# Side-chain swaps in a minibinder against a bacterial arylamine N-acetyltransferase

The site on this bacterial arylamine N-acetyltransferase posed a problem of mixed chemistry. Nonpolar isoleucine and leucine side chains lay among serines and charges of both signs, spread over helices and loops. A binder covering such a surface has to bury hydrocarbon without stranding polar groups that would otherwise be satisfied by water.

Target sequence: MIFTQEQIDIYLSKIKYKHKIELNGKTLEQLQISHLKNIPYENLDILNGVPIYLTPEALFKKLILSSRGGYCFELNGLYSNLLKSLGFDVTNLAGRFIDDDTSIQMRRHRILKVKTNDGIYICDVGVRSESPRIALKQVHGLIQNDGVSEYKFEEDDFYGHILWQKERGKSWKKVYGFTDEPQQDIDYIMPSFFCEKHPDSPFVNIRKISIFTDSVNINLVGDTLKFYENAKVTKRVDLQDENEIRETLDKYFGIRLNN

Starting binder, 86 residues: MSELAEEISRILSEAERAVERVKESGDPPYGEDLSSRFELLRYLGSNVLKNGDEERRKVYYEAFEHNAKGLIESAERVLERRRRRR

In silico complex, binder last:
């Protein structure tokens, strides 16, 4: 067990989880949405040149004890540790985001495969807006609805498995692909280092902050705060200075910085 | 140890009073958020006091100070807005 019972209890309190824990898909669905609503996605350490540490102790300190969020390696690393501590059978996997059919992205996404008595589920708390709000059963061709969008998995000769998403009124689109090759925690150091330091990283030049809500999500990109409902921006605020940024981080994301 | 315990207790009392003042101001959703943050603060304070390992104690103390400052500042901001609204 990676976390003590006391650590599990405060983690569940942090994400406002109120349901019985059972080793099944229903618990995974409930945990994932609770997590997404209460621990934000953010890249502030990367922007500030603070190293990313992926150990269980570092992740727990940052994400549970310190009013911070993280990006995919951190969030799914933490969540993997929780799920394992609860007794789930977790395999960490590497994925690639898919933006179009002509370019191939690096394997720089961390996702979780969880085997239970009632199925195999793909869990992901480490994304901004392109991810299911609940754990999805990994069954080829099964269409599943998270209350906002529809999702399905399909096989692919190159990617292995592809997650597809359909937003209301829109066409199906590919979100990410992944294979069944198990990853060890150490396997994420290299892709995380690329994301932290490489000039081509999408994380090194602009704030990317997100949290899920009952409606859909709230995003802060650079200085622009956007509120989404049904994949449409319903409110936009351009923040004017760092004081407004700091207040916004606290109010909408629960992010409170020491500096 | 008793000096550290007294400091932790004093900070917890200050934070608890701040949460109570917000709850008394009639802002239930924000009061509930601050109550949850106070639960974390108590957990952190308890772990500062029960850890014999200096490195672990330092981790919990830093988190405790961070969360206490943030909670009290959040509460004061809410109470100031209430006073201005009449």
């Amino acid at each position: 067990m990676i976390f003590t019972q006391e650590q599990i209890d405060i983690y569940l309190s942090k994400i406002k989880y109120k349901h019985k824990i059972e080793l099944n898909g229903k618990t995974l669905e409930q945990l994932q949405i609770s997590h997404l609503k209460n621990i934000p996605y953010e890249n502030l350490d990367i922007l500030n040149g603070v190293p990313i540490y992926l150990t269980p102790e570092a992740l727990f300190k940052k994400l549970i004890l310190s009013s911070r969020g993280g990006y995919c390696f951190e969030l799914n690393g933490l969540y993997s540790n929780l799920l394992k501590s609860l007794g789930f059978d977790v395999t960490n996997l590497a994925g690639r985001f898919i933006d179009d059919d002509t370019s191939i992205q690096m394997r720089r996404h961390r996702i979780l495969k969880v085997k239970t008595n009632d199925g195999i589920y793909i869990c992901d708390v480490g994304v901004r807006s392109e991810s299911p709000r609940i754990a999805l059963k990994q069954v080829h061709g099964l269409i599943q609805n998270d209350g906002v969008s529809e999702y399905k998995f399909e096989e692919d000769d190159f990617y292995g498995h592809i997650l597809w998403q359909k937003e209301r009124g829109k066409s199906w689109k590919k979100v990410y692909g992944f294979t069944d090759e198990p990853q060890q925690d150490i396997d994420y150091i290299m892709p995380s280092f690329f994301c932290e330091k490489h000039p081509d990283s999408p994380f090194v030049n602009i704030r990317k902050i997100s949290i899920f809500t009952d409606s859909v999500n709230i995003n802060l990109v650079g200085d622009t705060l956007k509120f989404y409902e049904n994949a449409k921006v319903t409110k936009r605020v351009d923040l004017q200075d760092e004081n407004e940024i700091r207040e916004t981080l606290d109010k909408y994301f629960g992010i409170r910085l020491n500096n | 140890m008793s000096e550290l315990a007294e400091e932790i207790s004093r900070i917890l009392s200050e934070a608890e009073r701040a949460v109570e003042r917000v709850k008394e101001s009639g802002d239930p959703p924000y009061g509930e958020d601050l109550s949850s943050r106070f639960e974390l603060l108590r957990y952190l304070g308890s772990n500062v006091l029960k850890n014999g390992d200096e490195e672990r104690r330092k981790v919990y103390y830093e988190a405790f100070e961070h969360n206490a400052k943030g909670l009290i500042e959040s509460a004061e901001r809410v109470l100031e807005r209430r006073r201005r609204r009449r």

All structures and binding effects here were computed, and only experiments could confirm them.

The starting design, which served as the first running best, met the target through its second and third helices. Each candidate carried a single swap made on the running best of the time.

## 1. Leu40 to His

Per the model, Leu40 to His probably lowered affinity for the target. The leucine, on binder helix 2, had only grazed target Ile10, Ile64 and Leu65, and with histidine no reliable binding pose emerged. Those neighbors are all nonpolar, so a polar ring may have been a poor substitute even where contact was light.

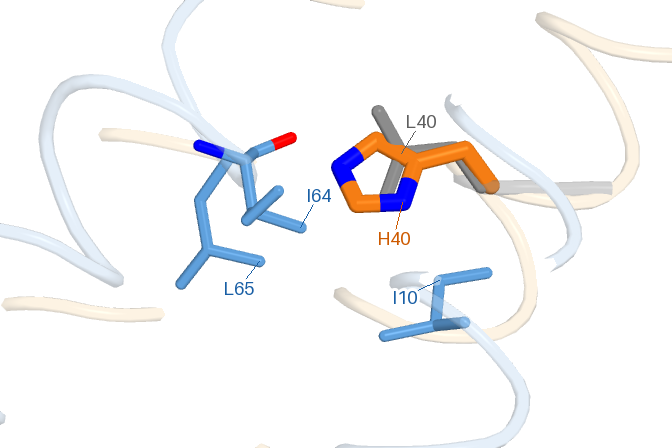
Binder Leu40 (gray) to His (orange), overlaid on the earlier pose, with target Ile10, Ile64 and Leu65 in blue. Each close-up shows one of several predicted models, with close polar atoms joined by dashes; some don't hold up in repeat predictions, and the text doesn't count them.

## 2. Tyr60 to His

The Tyr60 to His variant was predicted to underperform the running best in binding. From helix 3, the tyrosine had brushed target Gln7 and Leu65, whereas the variant could not be placed with confidence. Histidine is smaller and offers less nonpolar surface, but such faint contacts did not clearly explain the loss.

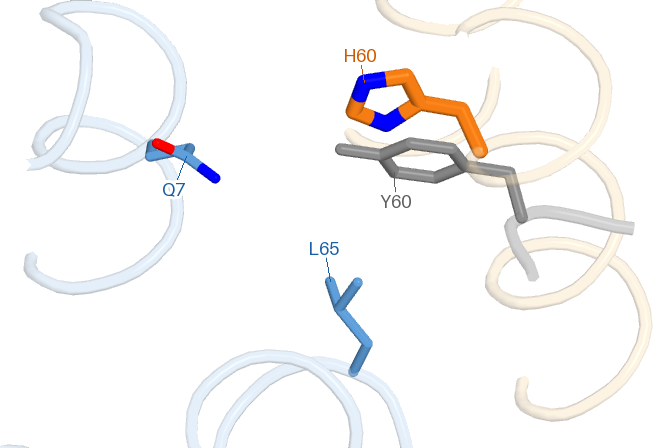
Binder Tyr60 to His, with target Gln7 and Leu65.

## 3. Arg37 to Gly

Set against the running best, Arg37 to Gly came out worse in predicted binding. This helix 2 arginine had packed against target Arg256 despite their shared positive charge. Glycine removed that repulsion, yet the placement of the binder became uncertain. It also removed the packing and tends to destabilize helices, and either cost could have outweighed the relief.

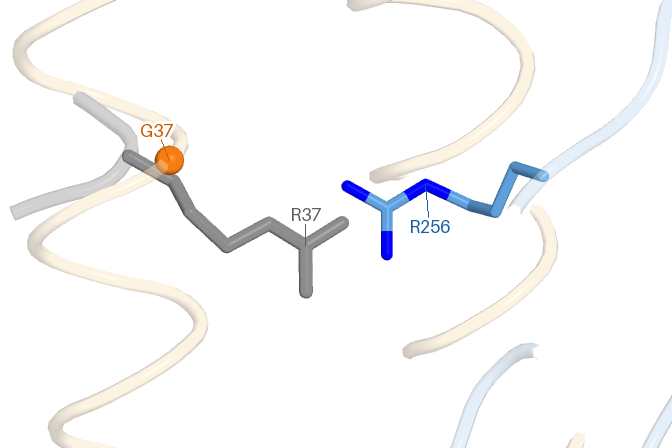
Binder Arg37 to Gly, with target Arg256.

## 4. Glu62 to Asp

By the model's estimate, Glu62 to Asp probably left affinity about unchanged. The glutamate on helix 3 had formed a salt bridge with target Lys61, while aspartate, one carbon shorter, held no lasting contact. The bridge therefore seemed to contribute little, as is common for ion pairs that compete with water. The swap was not kept.

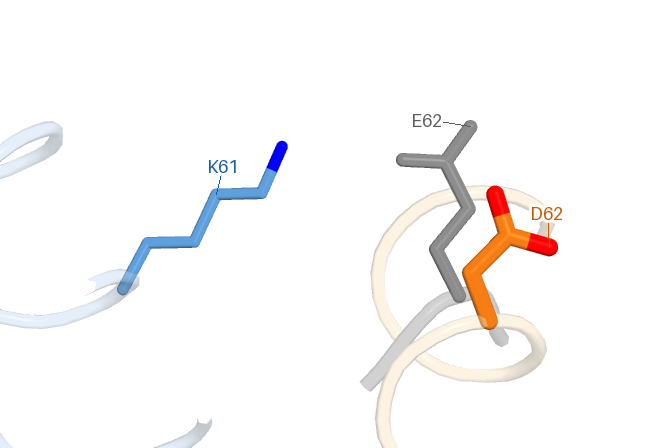
Binder Glu62 to Asp, with target Lys61.

## 5. Arg81 to Glu

The Arg81 to Glu variant was predicted to outperform the running best. Near the end of helix 3, the arginine had made no consistent contact, and the glutamate just reached target Lys251. Elsewhere, binder Asp33 gained packing against target Lys16, and binder Tyr43 against target Leu65.

Replacing a positive charge with a negative one near a lysine plausibly helped, although the direct contact was slight and the other gains may have shared in the effect. This candidate became the running best.

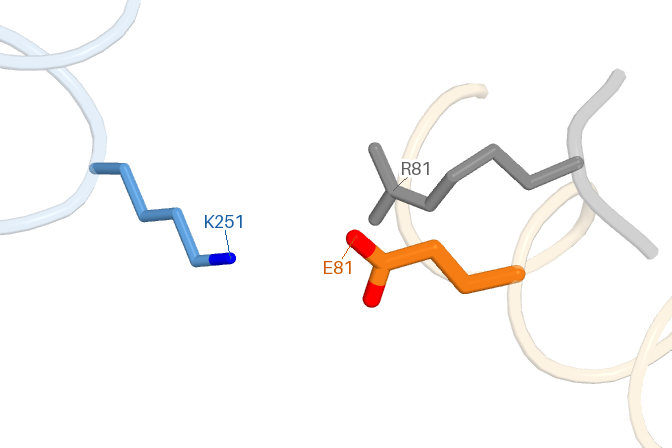
Binder Arg81 to Glu, with target Lys251.

## 6. Leu40 to His, with Glu81 in place

Relative to the new running best, Leu40 to His was far worse in computed binding. Here the leucine had packed against target Ile10 and Leu65, and histidine again left no dependable pose. The heavier penalty was consistent with leucine having more nonpolar packing to lose in this background.

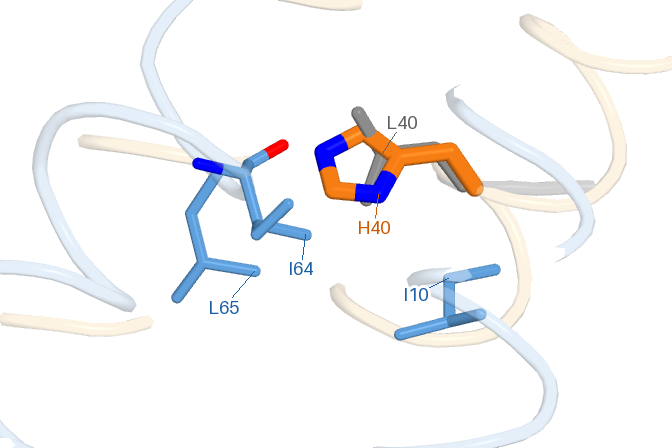
Binder Leu40 to His, overlaid on the earlier pose, with target Ile10, Ile64 and Leu65.

## 7. His66 to Glu

Per the model, His66 to Glu probably lowered affinity by a large margin. This helix 3 histidine had packed against target Ser66, Arg256 and Asn258, and had hydrogen bonded to Ser67, Asn258 and the backbone of Arg256. Glutamate made only glancing contact with target Ser66 and Asn258.

The pose shifted. Binder Tyr43, Tyr60 and Ala63 gained packing on target Asp9, Ile10 and Leu65, respectively. Meanwhile, binder Asp33 lost its packing on target Lys16, and binder Ser36 and Glu39 lost their hydrogen bonds to target Ser13. A flat ring able to donate and accept hydrogen bonds apparently suited these loops better than a carboxylate, which can only accept, even with an arginine nearby.

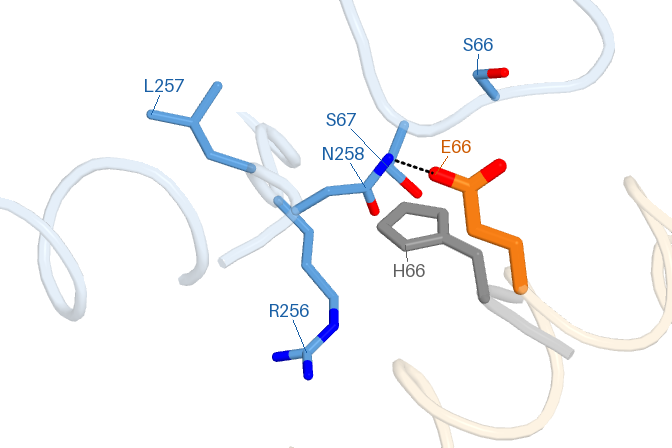
Binder His66 to Glu, with target Ser66, Ser67, Arg256, Leu257 and Asn258.

## 8. Ser74 to Val

The Ser74 to Val variant was predicted to bind far less well than the running best. The serine, on helix 3, had lain at the fringe of target Asp250 and Arg256, and valine yielded no trustworthy pose. A branched, nonpolar group may have crowded these charged residues, though the light original contacts did not account for so large a drop.

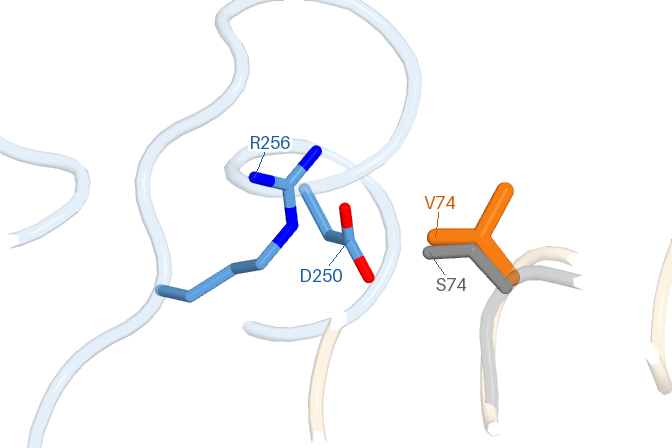
Binder Ser74 to Val, overlaid on the earlier pose, with target Asp250 and Arg256.

## 9. Leu44 to Lys

Compared with the running best, Leu44 to Lys came out far worse in modelled binding. The helix 2 leucine had rested against target Leu65, and with lysine the complex had no well-defined arrangement. The likely cost was placing a charge against a hydrocarbon surface that could not compensate for lost water.

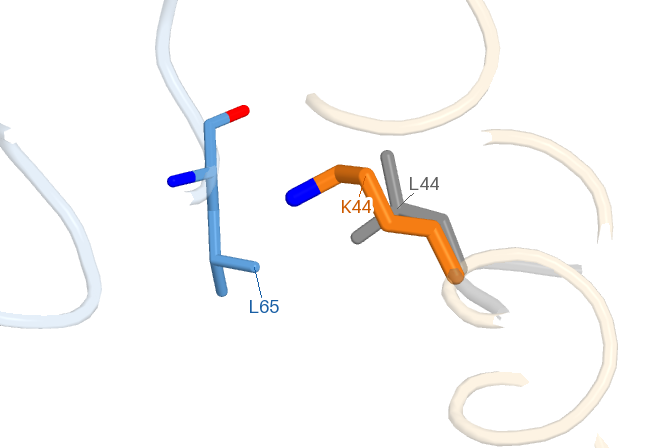
Binder Leu44 to Lys, overlaid on the earlier pose, with target Leu65.

## 10. Tyr43 to Leu

According to the model, Tyr43 to Leu probably boosted affinity greatly. The tyrosine on helix 2 had spanned target Glu6, Ile10 and Leu65, while leucine packed against Ile10 alone. The pose shifted, bringing binder Ser36 against target Lys16, binder Leu40 against target Lys14, and binder Leu44 against target Ile10. Binder Asp33 lost its packing on target Lys16, and the hydrogen bonds from binder Ser36 and Glu39 to target Ser13 disappeared.

The smaller side chain may have let helix 2 settle more snugly, with its leucines gathered around target Ile10. This candidate, which retained Glu81, became the running best.

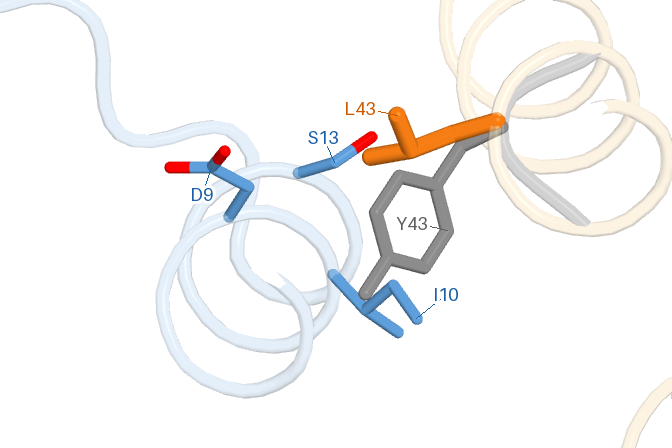
Binder Tyr43 to Leu, with the old binder overlaid on the new pose beside target Asp9, Ile10 and Ser13.

## 11. Leu40 to His, with Leu43 and Glu81 in place

In this background, the Leu40 to His variant was predicted to underperform the running best. The leucine had packed against target Ile10 and Lys14. Histidine kept those contacts and added packing and a hydrogen bond with target Ser13. Binder Asn47 also reached target Ile10, and binder Tyr60 reached target Leu65.

The added contacts thus brought no predicted benefit. As in the earlier backgrounds, the cost of holding a polar ring beside target Ile10 was a plausible cause.

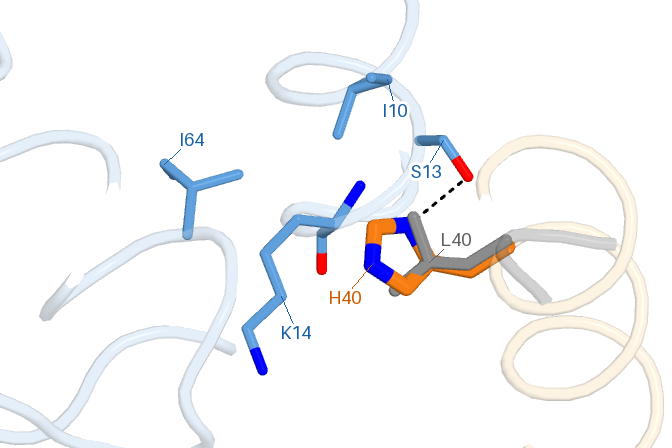
Binder Leu40 to His, with target Ile10, Ser13, Lys14 and Ile64.

## 12. Leu44 to Ile

Leu44 to Ile came out about equivalent to the running best in computed binding. The leucine had packed against target Ile10, whereas isoleucine leaned on target Leu65. Binder Tyr60 made the same switch, binder Asn47 gained packing on target Ile10, and binder His66 gained it on target Arg256. Binder Glu81 lost the salt bridge it had formed with target Lys251 in the running best.

Taken with the lysine result, this suggested that nonpolar character mattered more at position 44 than exact branching. The running best kept its leucine.

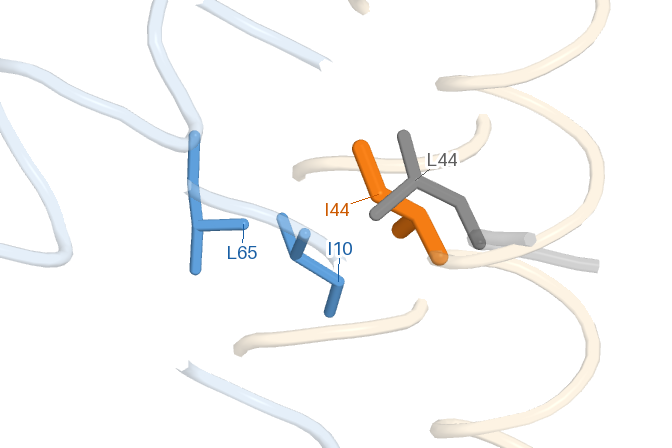
Binder Leu44 to Ile, with target Ile10 and Leu65.

## 13. Asn67 to Leu

Per the model, Asn67 to Leu probably weakened affinity severely. This helix 3 asparagine had hydrogen bonded to the backbone of target Leu65, a bond that a leucine side chain cannot make. The variant adopted a different pose, with its new leucine against target Met190. The amide therefore appeared to help hold the binder at the original site.

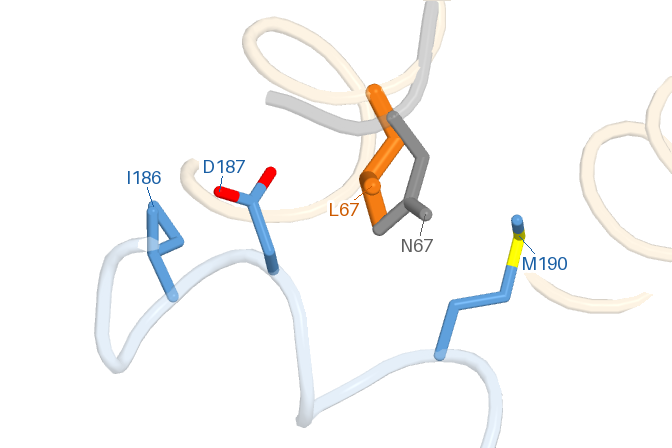
Binder Asn67 to Leu, with the old binder overlaid on the new pose beside target Ile186, Asp187 and Met190.

## 14. Glu73 to Arg

The predicted binding of the Glu73 to Arg variant roughly matched that of the running best. The helix 3 glutamate had sat near the like charge of target Asp250. Reversing the charge might have created a salt bridge, but the pose shifted and arginine found no stable partner. The original repulsion may simply have been mild, and the swap was not kept.

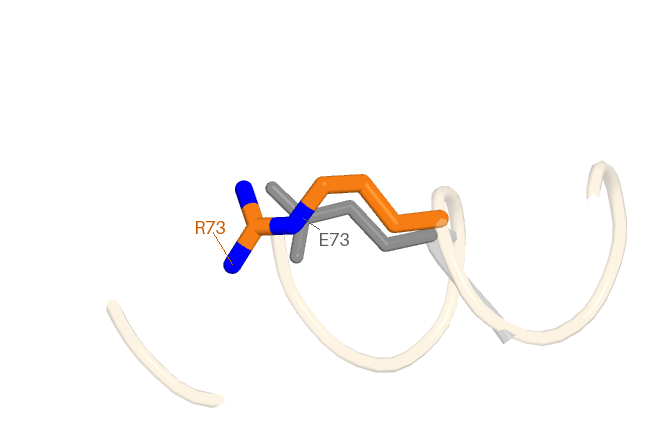
Binder Glu73 to Arg, with the old binder overlaid on the new pose and no target residue close enough to draw.

## The overall best design

The best design was candidate 10, carrying Tyr43 to Leu and Arg81 to Glu. Its predicted binding was far better than that of the start, and its interface was modelled with confidence.

Final binder: MSELAEEISRILSEAERAVERVKESGDPPYGEDLSSRFELLRLLGSNVLKNGDEERRKVYYEAFEHNAKGLIESAERVLEERRRRR

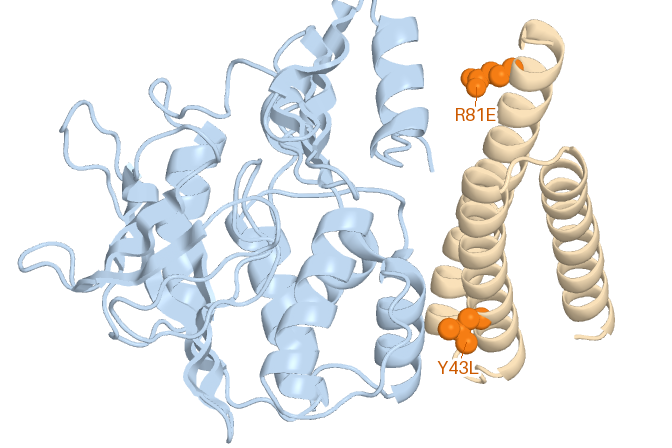
The final complex, with the target in pale blue, the binder in pale orange and the side chains changed from the start as orange spheres.

## What the predictions favored for this target

The predictions favored a nonpolar cluster around target Ile10, formed by binder Leu40, Leu43, Leu44 and Tyr60, with binder Ala63 against target Leu65. Leucine was strongly preferred to tyrosine at binder position 43, and either leucine or isoleucine served at 44.

At the neighboring target loop, they favored specific hydrogen bonding, from binder His66 to target Ser66 and Ser67 and from binder Asn67 to the backbone of target Leu65. Salt bridges flanked this center, pairing binder Asp33, Lys50, Arg77 and Glu81 with target Lys16, Glu6, Asp250 and Lys251, respectively. Of these positions only 81 was tested, and it favored glutamate over arginine. The swaps at binder positions 62 and 73 made little difference.

The binder changes to avoid, on these predictions, were histidine at 40 or 60, lysine at 44, glutamate at 66, leucine at 67, valine in place of the small polar Ser74, and glycine in place of Arg37.